Designing a nanobody against a DUF551 domain-containing protein

The target, DUF551 domain-containing protein: MDKYVWHSVQDELPPSDAPMLILMVKHIYQNENDYERYMRLGFYAPAFGKRAWRDEFNDPLEHSDWYIVTHWTYAPEEPKET

The starting nanobody, numbered sequentially along its chain: QVQLVESGGGLVQAGDSLRLSCAASGRTSSILSLGWFRQAPGKERERVASIITFTDKTDYADSVKGRFTISRDNAKRTLYLQMNTLKPEDTAVYYCAAAARSGSVYWGQGTQVTVSS

A model of the two together, with the target as the first chain:
Amino acid sequence: MDKYVWHSVQDELPPSDAPMLILMVKHIYQNENDYERYMRLGFYAPAFGKRAWRDEFNDPLEHSDWYIVTHWTYAPEEPKET
Amino acid sequence: QVQLVESGGGLVQAGDSLRLSCAASGRTSSILSLGWFRQAPGKERERVASIITFTDKTDYADSVKGRFTISRDNAKRTLYLQMNTLKPEDTAVYYCAAAARSGSVYWGQGTQVTVSS
Repeated sequence: MDKYVWHSVQDELPPSDAPMLILMVKHIYQNENDYERYMRLGFYAPAFGKRAWRDEFNDPLEHSDWYIVTHWTYAPEEPKET
Repeated sequence: QVQLVESGGGLVQAGDSLRLSCAASGRTSSILSLGWFRQAPGKERERVASIITFTDKTDYADSVKGRFTISRDNAKRTLYLQMNTLKPEDTAVYYCAAAARSGSVYWGQGTQVTVSS
């Protein structure tokens, strides 16, 4: 069984032609110590500039300063077919 | 490669409930996310609800939270939208959408929902 290899966006960004990714999103509430983390689907499209993180339906994912992508990994492969 | 067919739309009264269905066929194993979108006349299409297929994590537009529920039945390859406490502003064509691992997005033909006061 393989585990996910998480990449920090501070260390490495995905290739611009990468397929759909699993993203770790940090949602900050009242202050920097009051947050939750969520897994989302999306991709990185640098042509959109500041809105480069896109969700799986190609809407901007980082829609506020309080909802930011922190990590990424490749989405799982398709299940084997019989 | 994926075909989506919506059903269950119609004309209902404000306060009523309605359940939409979306039957999926084709290479559905590559689908990572399913969603419901809607478009009212003269408005842009908006996301209503979505579900990630391998975690079942859901997301809802603020305008429908607490009233609508997305769910699915993998055995029937069917996505549902349970719509409760319908309001006239929910009137729209509702579309099913599927996002594949490849980045491809598939859309259904849409089903009309009309809520009269």

Every structure and binding outcome here is a computer prediction, with nothing measured.

1. The starting nanobody is the first parent, the design to beat. Its I52, in CDR2, rests against target L41, while its R101, in CDR3, hydrogen-bonds to the backbone of target M20, A75 and P76 and lies along E77. Does I52->L/R101->N make it a weaker binder? Prediction: Yes, weaker, and the parent stays. The model cannot place this design reliably. Asparagine may be too short to reach A75 and P76, though the replacement at 52 could also be responsible.

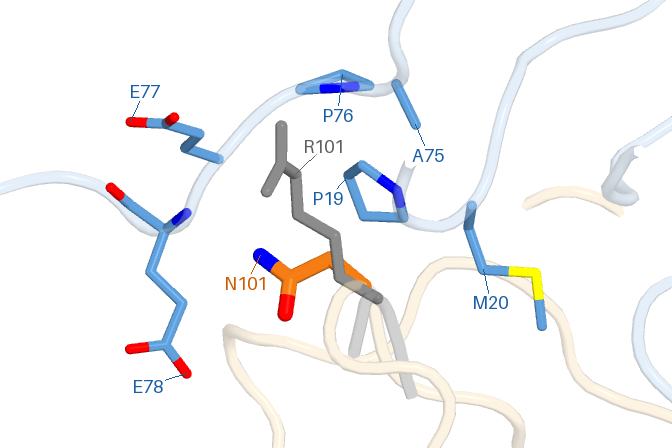
R101->N near target M20, A75, P76 and E77, with the old side chain gray, the new one orange and target residues blue. Each close-up shows one of several predicted models, with close polar atoms joined by dashes; some don't hold up in repeat predictions, and the text doesn't count them.

2. Binder S29, in CDR1, only grazes target E78, and binder G103, in CDR3, grazes target M20. Does binding rise after S29->K/G103->E? Prediction: No, it falls, and both replacements are dropped. No dependable complex emerges. Lysine might seem a natural partner for E78, but its effect cannot be separated from that of adding a glutamate against an already acidic target.

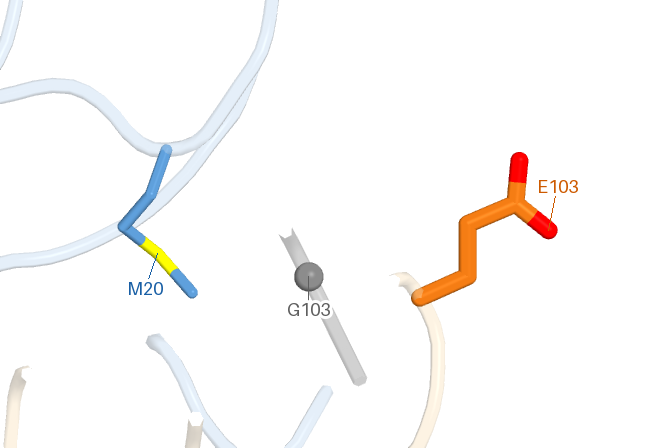
G103->E beside target M20, laid onto the parent's pose.

3. Binder G103 has no side chain to extend its faint contact with target M20. What does G103->R alone do to affinity? Prediction: It raises it greatly, and this design becomes the parent. The arginine lies against target P19, M20 and F43 and hydrogen-bonds to the backbone of S16 and A18. It probably suits the site because its long aliphatic stem covers nonpolar surface while its tip donates hydrogen bonds to the loop's carbonyls.

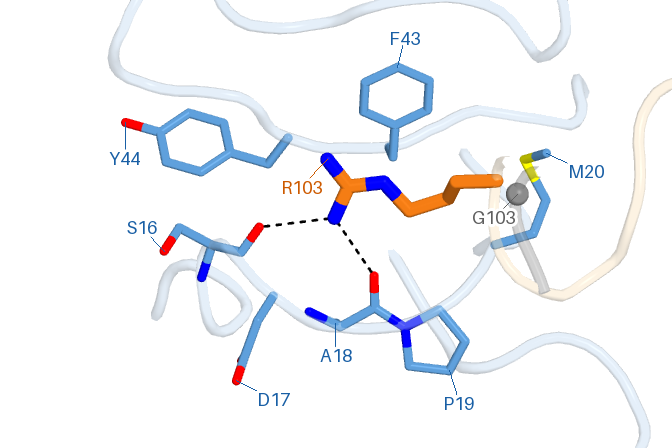
G103->R among target S16, A18, P19, M20 and F43.

4. Binder F54, in CDR2, leans on L41 in a target strand. What does F54->H do to the interaction? Prediction: It loosens it, so F54 stays. Histidine keeps no consistent contact with the target. Elsewhere, binder R47 loses a salt bridge to target E56, binder R101 its hydrogen bond to target A75, and binder R103 its contact with target M20. The smaller, more polar ring is probably a poor partner for leucine, and its loss of grip may shift the whole binder.

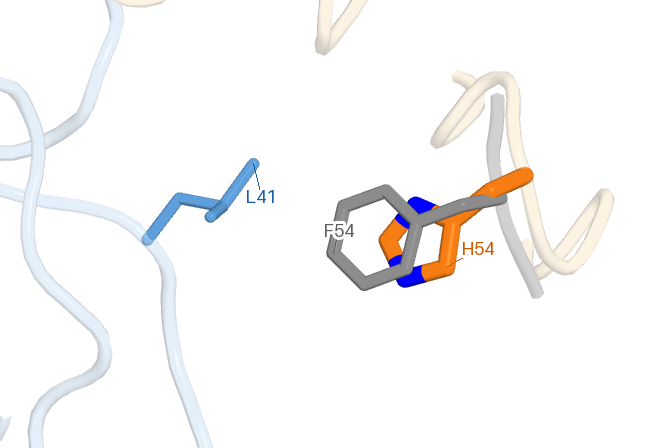
F54->H beside target L41.

5. Binder R101 pairs backbone to backbone with target M20, hydrogen-bonds to the backbone of A75 and P76, and lies along E77. Would R101->E make binding worse or better? Prediction: Worse, and the parent keeps its arginine. Only the backbone bond to M20 survives, the one that needs no particular side chain. Glutamate cannot donate hydrogen bonds to carbonyls, and it is probably repelled by target E77 and E78.

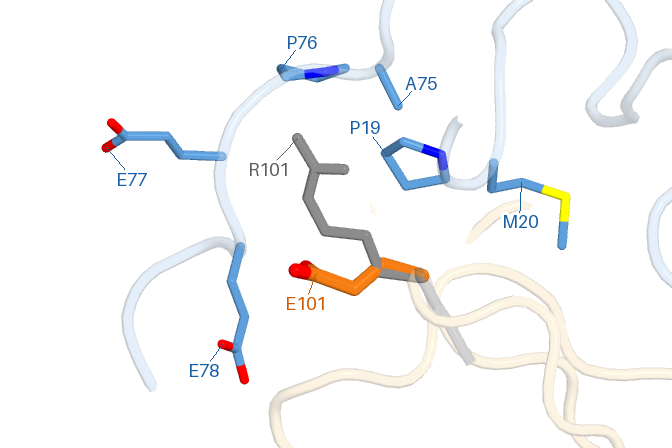
R101->E near target M20, A75, P76, E77 and E78.

6. Binder G35, in CDR1, just brushes target F57, and binder I52 sits against target L41. Suppose G35->V/I52->R were introduced: what would happen to binding? Prediction: It would weaken sharply, so neither is kept. The binder's placement becomes uncertain. Arginine would bring a charge to a hydrophobic contact next to the positive target R40, and branched valine may crowd F57. Either could account for the loss.

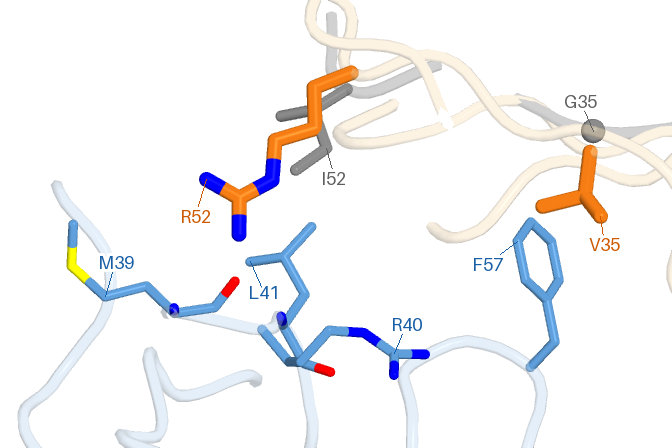
G35->V/I52->R near target R40, L41 and F57, laid onto the parent's pose.

7. Binder L32, in CDR1, touches target M20 and L41, and binder A97, in CDR3, touches target F57. Is the binder weaker with L32->K/A97->E? Prediction: Yes, much weaker, and the parent stands. The model finds no convincing way to dock it. Both replacements put charges against nonpolar side chains, where shedding water is likely to be costly, but their separate effects are unknown.

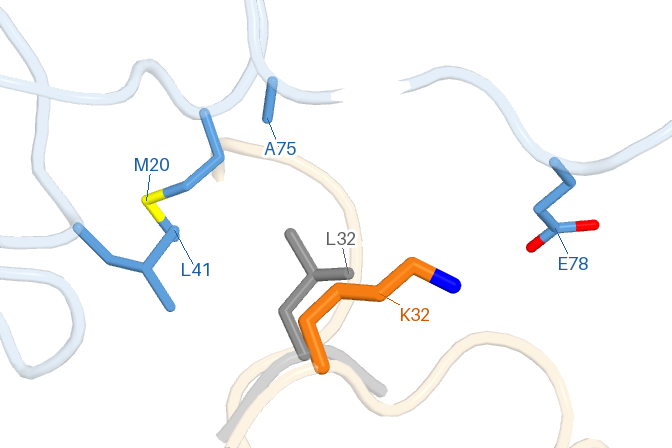
L32->K near target M20 and L41, laid onto the parent's pose.

8. The backbone of binder S30, in CDR1, hydrogen-bonds to target E78, while binder A97 meets target F57. Does S30->R/A97->M increase binding? Prediction: No, binding falls, and the pair is discarded. R30 lies against E78 and forms a salt bridge with it, and M97 still meets F57, so the contacts alone do not explain the decline. An exposed salt bridge may be worth little, or methionine may be too bulky for the space.

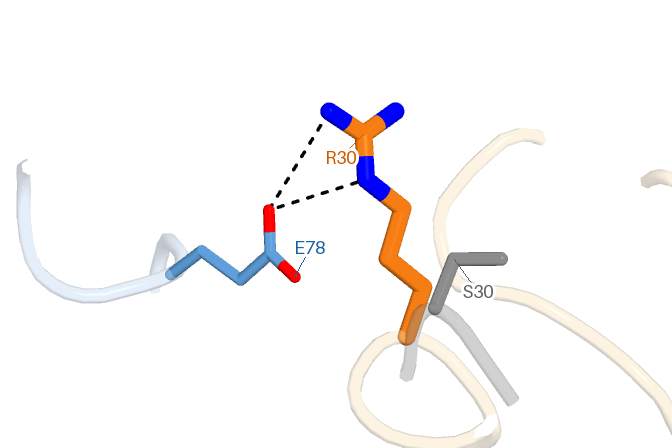
S30->R beside target E78.

9. Binder L32 contacts target M20 and L41, and binder I52 shares the contact with L41. How does L32->W/I52->F affect affinity? Prediction: It reduces it greatly, leaving the parent unchanged. The modelled complex is too uncertain to read contacts from. Both positions stay hydrophobic, so shape is the likelier problem: large rings may not fit together around L41.

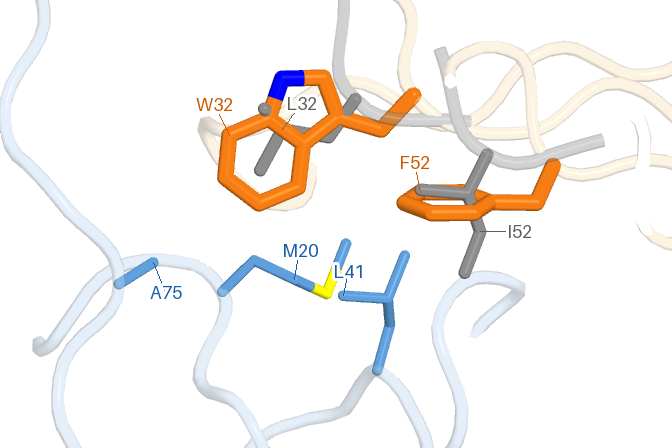
L32->W/I52->F near target M20, L41 and A75.

10. Binder A99, in CDR3, sits against target E56 and F57, and binder R101 bonds to the backbone of target M20, A75 and P76. Say what A99->Y/R101->V does to the interaction. Prediction: It loosens it severely, and neither replacement is carried forward. No trustworthy arrangement is found. Valine lacks arginine's hydrogen-bonding tip, and tyrosine may overfill the space beside F57, although this pair cannot show how much each matters.

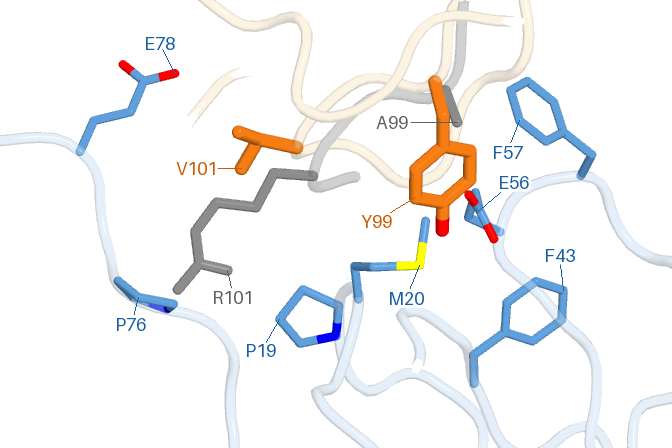
A99->Y/R101->V near target M20, E56, F57 and P76, laid onto the parent's pose.

11. Binder A97 presents a methyl group to the ring of target F57. Is binding worse or better with A97->D alone? Prediction: Far worse, so alanine stays. Aspartate still touches F57, but binder framework residue F37 no longer does, and binder R47 moves away from target R40 and loses its salt bridge to E56. A carboxylate in this nonpolar pocket probably disturbs the seating of the entire target loop. With designs 7 and 8, this suggests that position 97 prefers to be both small and uncharged.

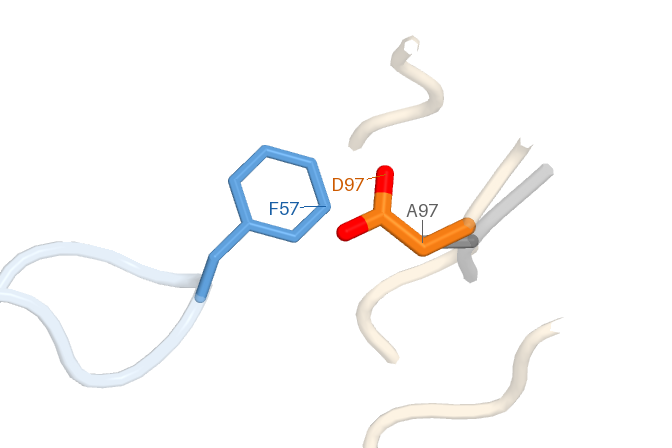
A97->D beside target F57.

12. Binder S50, in CDR2, skims target F57. Binder R103 covers target P19, M20 and F43 and bonds to the backbone of S16 and A18. What would happen to binding with S50->D/R103->W? Prediction: It would drop steeply, and the parent is retained. The model settles on no reliable complex. Tryptophan is unlikely to reproduce arginine's reach and hydrogen bonding, and aspartate again brings a charge near F57. Both may contribute.

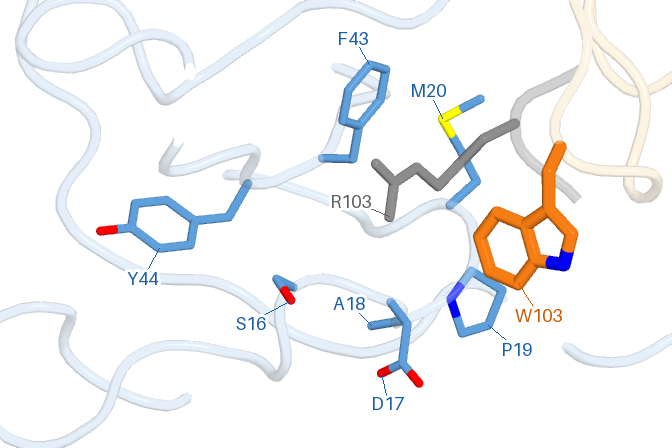
R103->W near target S16, A18, P19, M20 and F43, laid onto the parent's pose.

13. Binder G35 makes only glancing contact with target F57, while binder V105, in CDR3, rests against it. Does G35->A/V105->T make a weaker binder? Prediction: No, a stronger one, which becomes the parent. A35 and T105 both contact F57, and binder framework residue W107 joins them, although binder S33 lets go of F57 and binder L32 of target L41. The added methyl may fill a small gap, while threonine keeps roughly valine's shape. The gain belongs to the pair, since neither is tested alone.

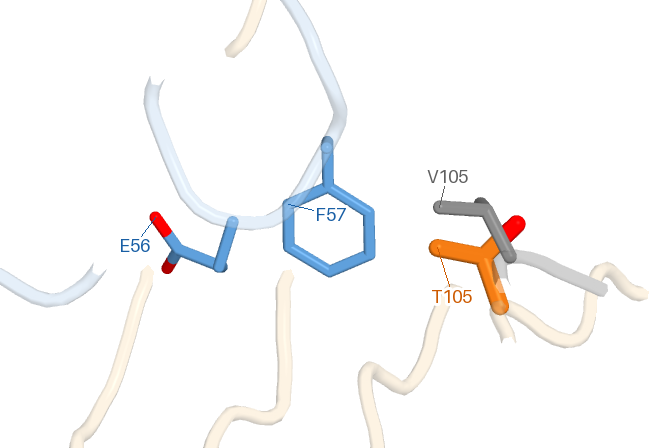
V105->T near target E56 and F57.

14. Binder L32 now touches target M20, and binder A35 touches target F57. Does binding rise after L32->S/A35->V? Prediction: No, it falls a long way, and both are set aside. The binder has no well-defined position on the target. Serine gives up hydrophobic cover over M20, and valine may exceed the room beside F57. Valine at 35 also accompanies the loss in design 6, but each time another replacement could be the cause.

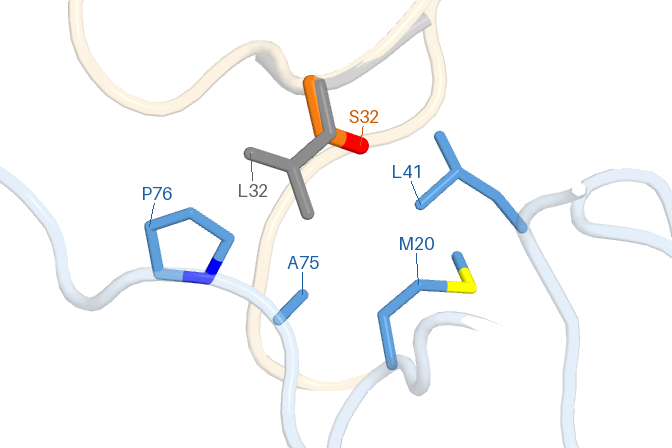
L32->S near target M20 and L41, laid onto the parent's pose.

15. Binder S33, in CDR1, sits against target E56 and hydrogen-bonds to it. Binder R101 lies along target P19, P76 and E77 and bonds to the backbone of M20, A75 and P76. What does S33->R/R101->V do to affinity? Prediction: It lowers it greatly, so the parent stays. No credible docking results. Arginine complements the charge of E56 but may be too long for a spot that serine already reaches, and valine again removes the side-chain hydrogen bonds at 101.

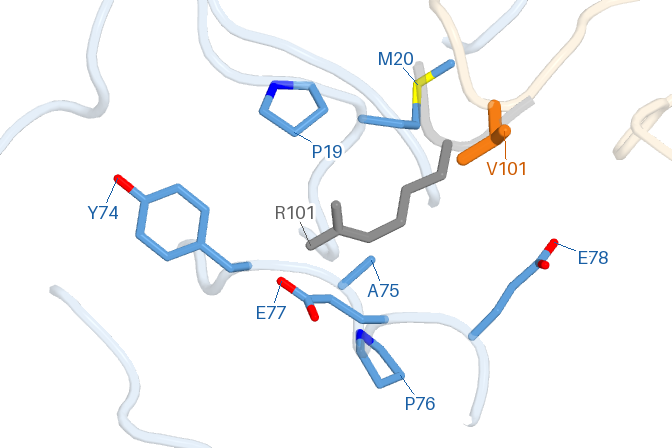
R101->V near target P19, M20, A75, P76 and E77.

16. Binder S29 hydrogen-bonds to target E78 in the current parent, and binder K57, in CDR2, has no lasting contact with the target. What does S29->T/K57->S do to the interaction? Prediction: It tightens it, and this design becomes the parent. T29 keeps the bond to E78, and S57 also stays clear of the target. The contacts offer no explanation for the gain; an effect on the binder's own loop shapes is possible, from either replacement.

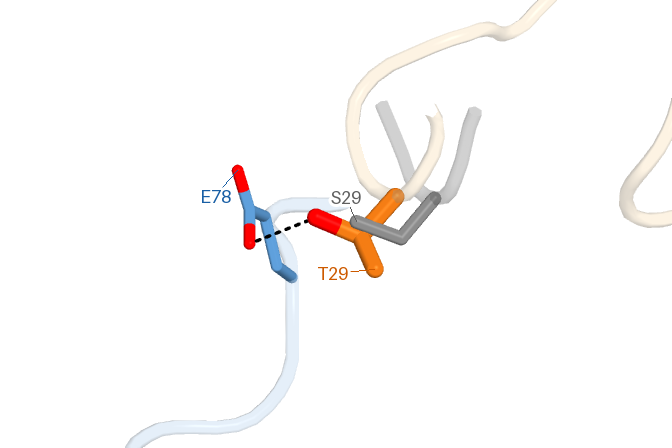
S29->T beside target E78.

17. Binder A97 adjoins target F57, and binder R103 spans target P19, M20 and F43 while bonding to the backbone of S16 and A18. Would A97->L/R103->Y make binding worse or better? Prediction: Much worse, and the parent is kept. L97 still touches F57, and Y103 covers the same patch, bonding to the backbone of A18 and M20 but not S16. Binder R47 gains contact with target F57, and binder I52 with target R40. However, binder R101 loses its backbone bond to M20 and its packing against P76, and binder W107 leaves F57. The bulky replacements may shift CDR3, so keeping local contacts need not preserve the overall fit.

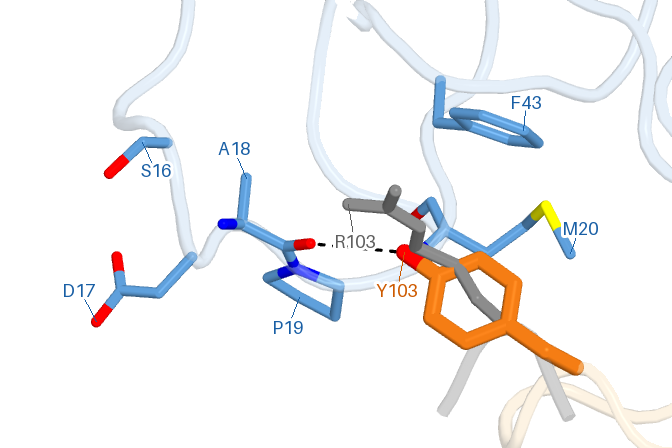
R103->Y among target S16, A18, P19, M20 and F43.

The best overall is design 16, which carries S29->T/G35->A/K57->S/G103->R/V105->T. It has a confidently modelled interface and is predicted to bind far better than the starting nanobody.

Its sequence: QVQLVESGGGLVQAGDSLRLSCAASGRTTSILSLAWFRQAPGKERERVASIITFTDSTDYADSVKGRFTISRDNAKRTLYLQMNTLKPEDTAVYYCAAAARSRSTYWGQGTQVTVSS

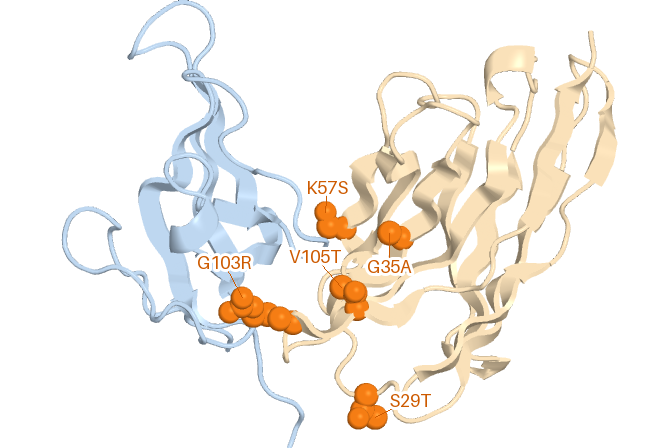
The final complex, with the target pale blue, the binder pale orange and side chains that differ from the start as orange spheres.

The predictions favor a binder with arginine at both 101 and 103, pairing long stems with hydrogen bonds to the target's backbone. Binder R103 covers target P19, M20 and F43 and reaches S16 and A18, while binder R101 ties M20 to A75 and P76. They also favor a close-fitting pocket for target F57, with small side chains at binder 35, 97 and 99, threonine at 105, and the framework aromatics F37 and W107.

Target M20, I22 and L41 appear to want hydrophobic partners, supplied by binder L32, I52 and F54. The acidic residues are met by short hydroxyl side chains, binder T29 at target E78 and binder S33 at target E56, and by binder R47, which forms salt bridges to target D55 and E56.

The clearest things to avoid, each tested alone, are an acid at binder 97 or 101 and a more polar ring at 54. Paired replacements suggest, less firmly, avoiding extra bulk around target F57 and L41, charges on the hydrophobic contacts, and aromatic substitutes for binder R103.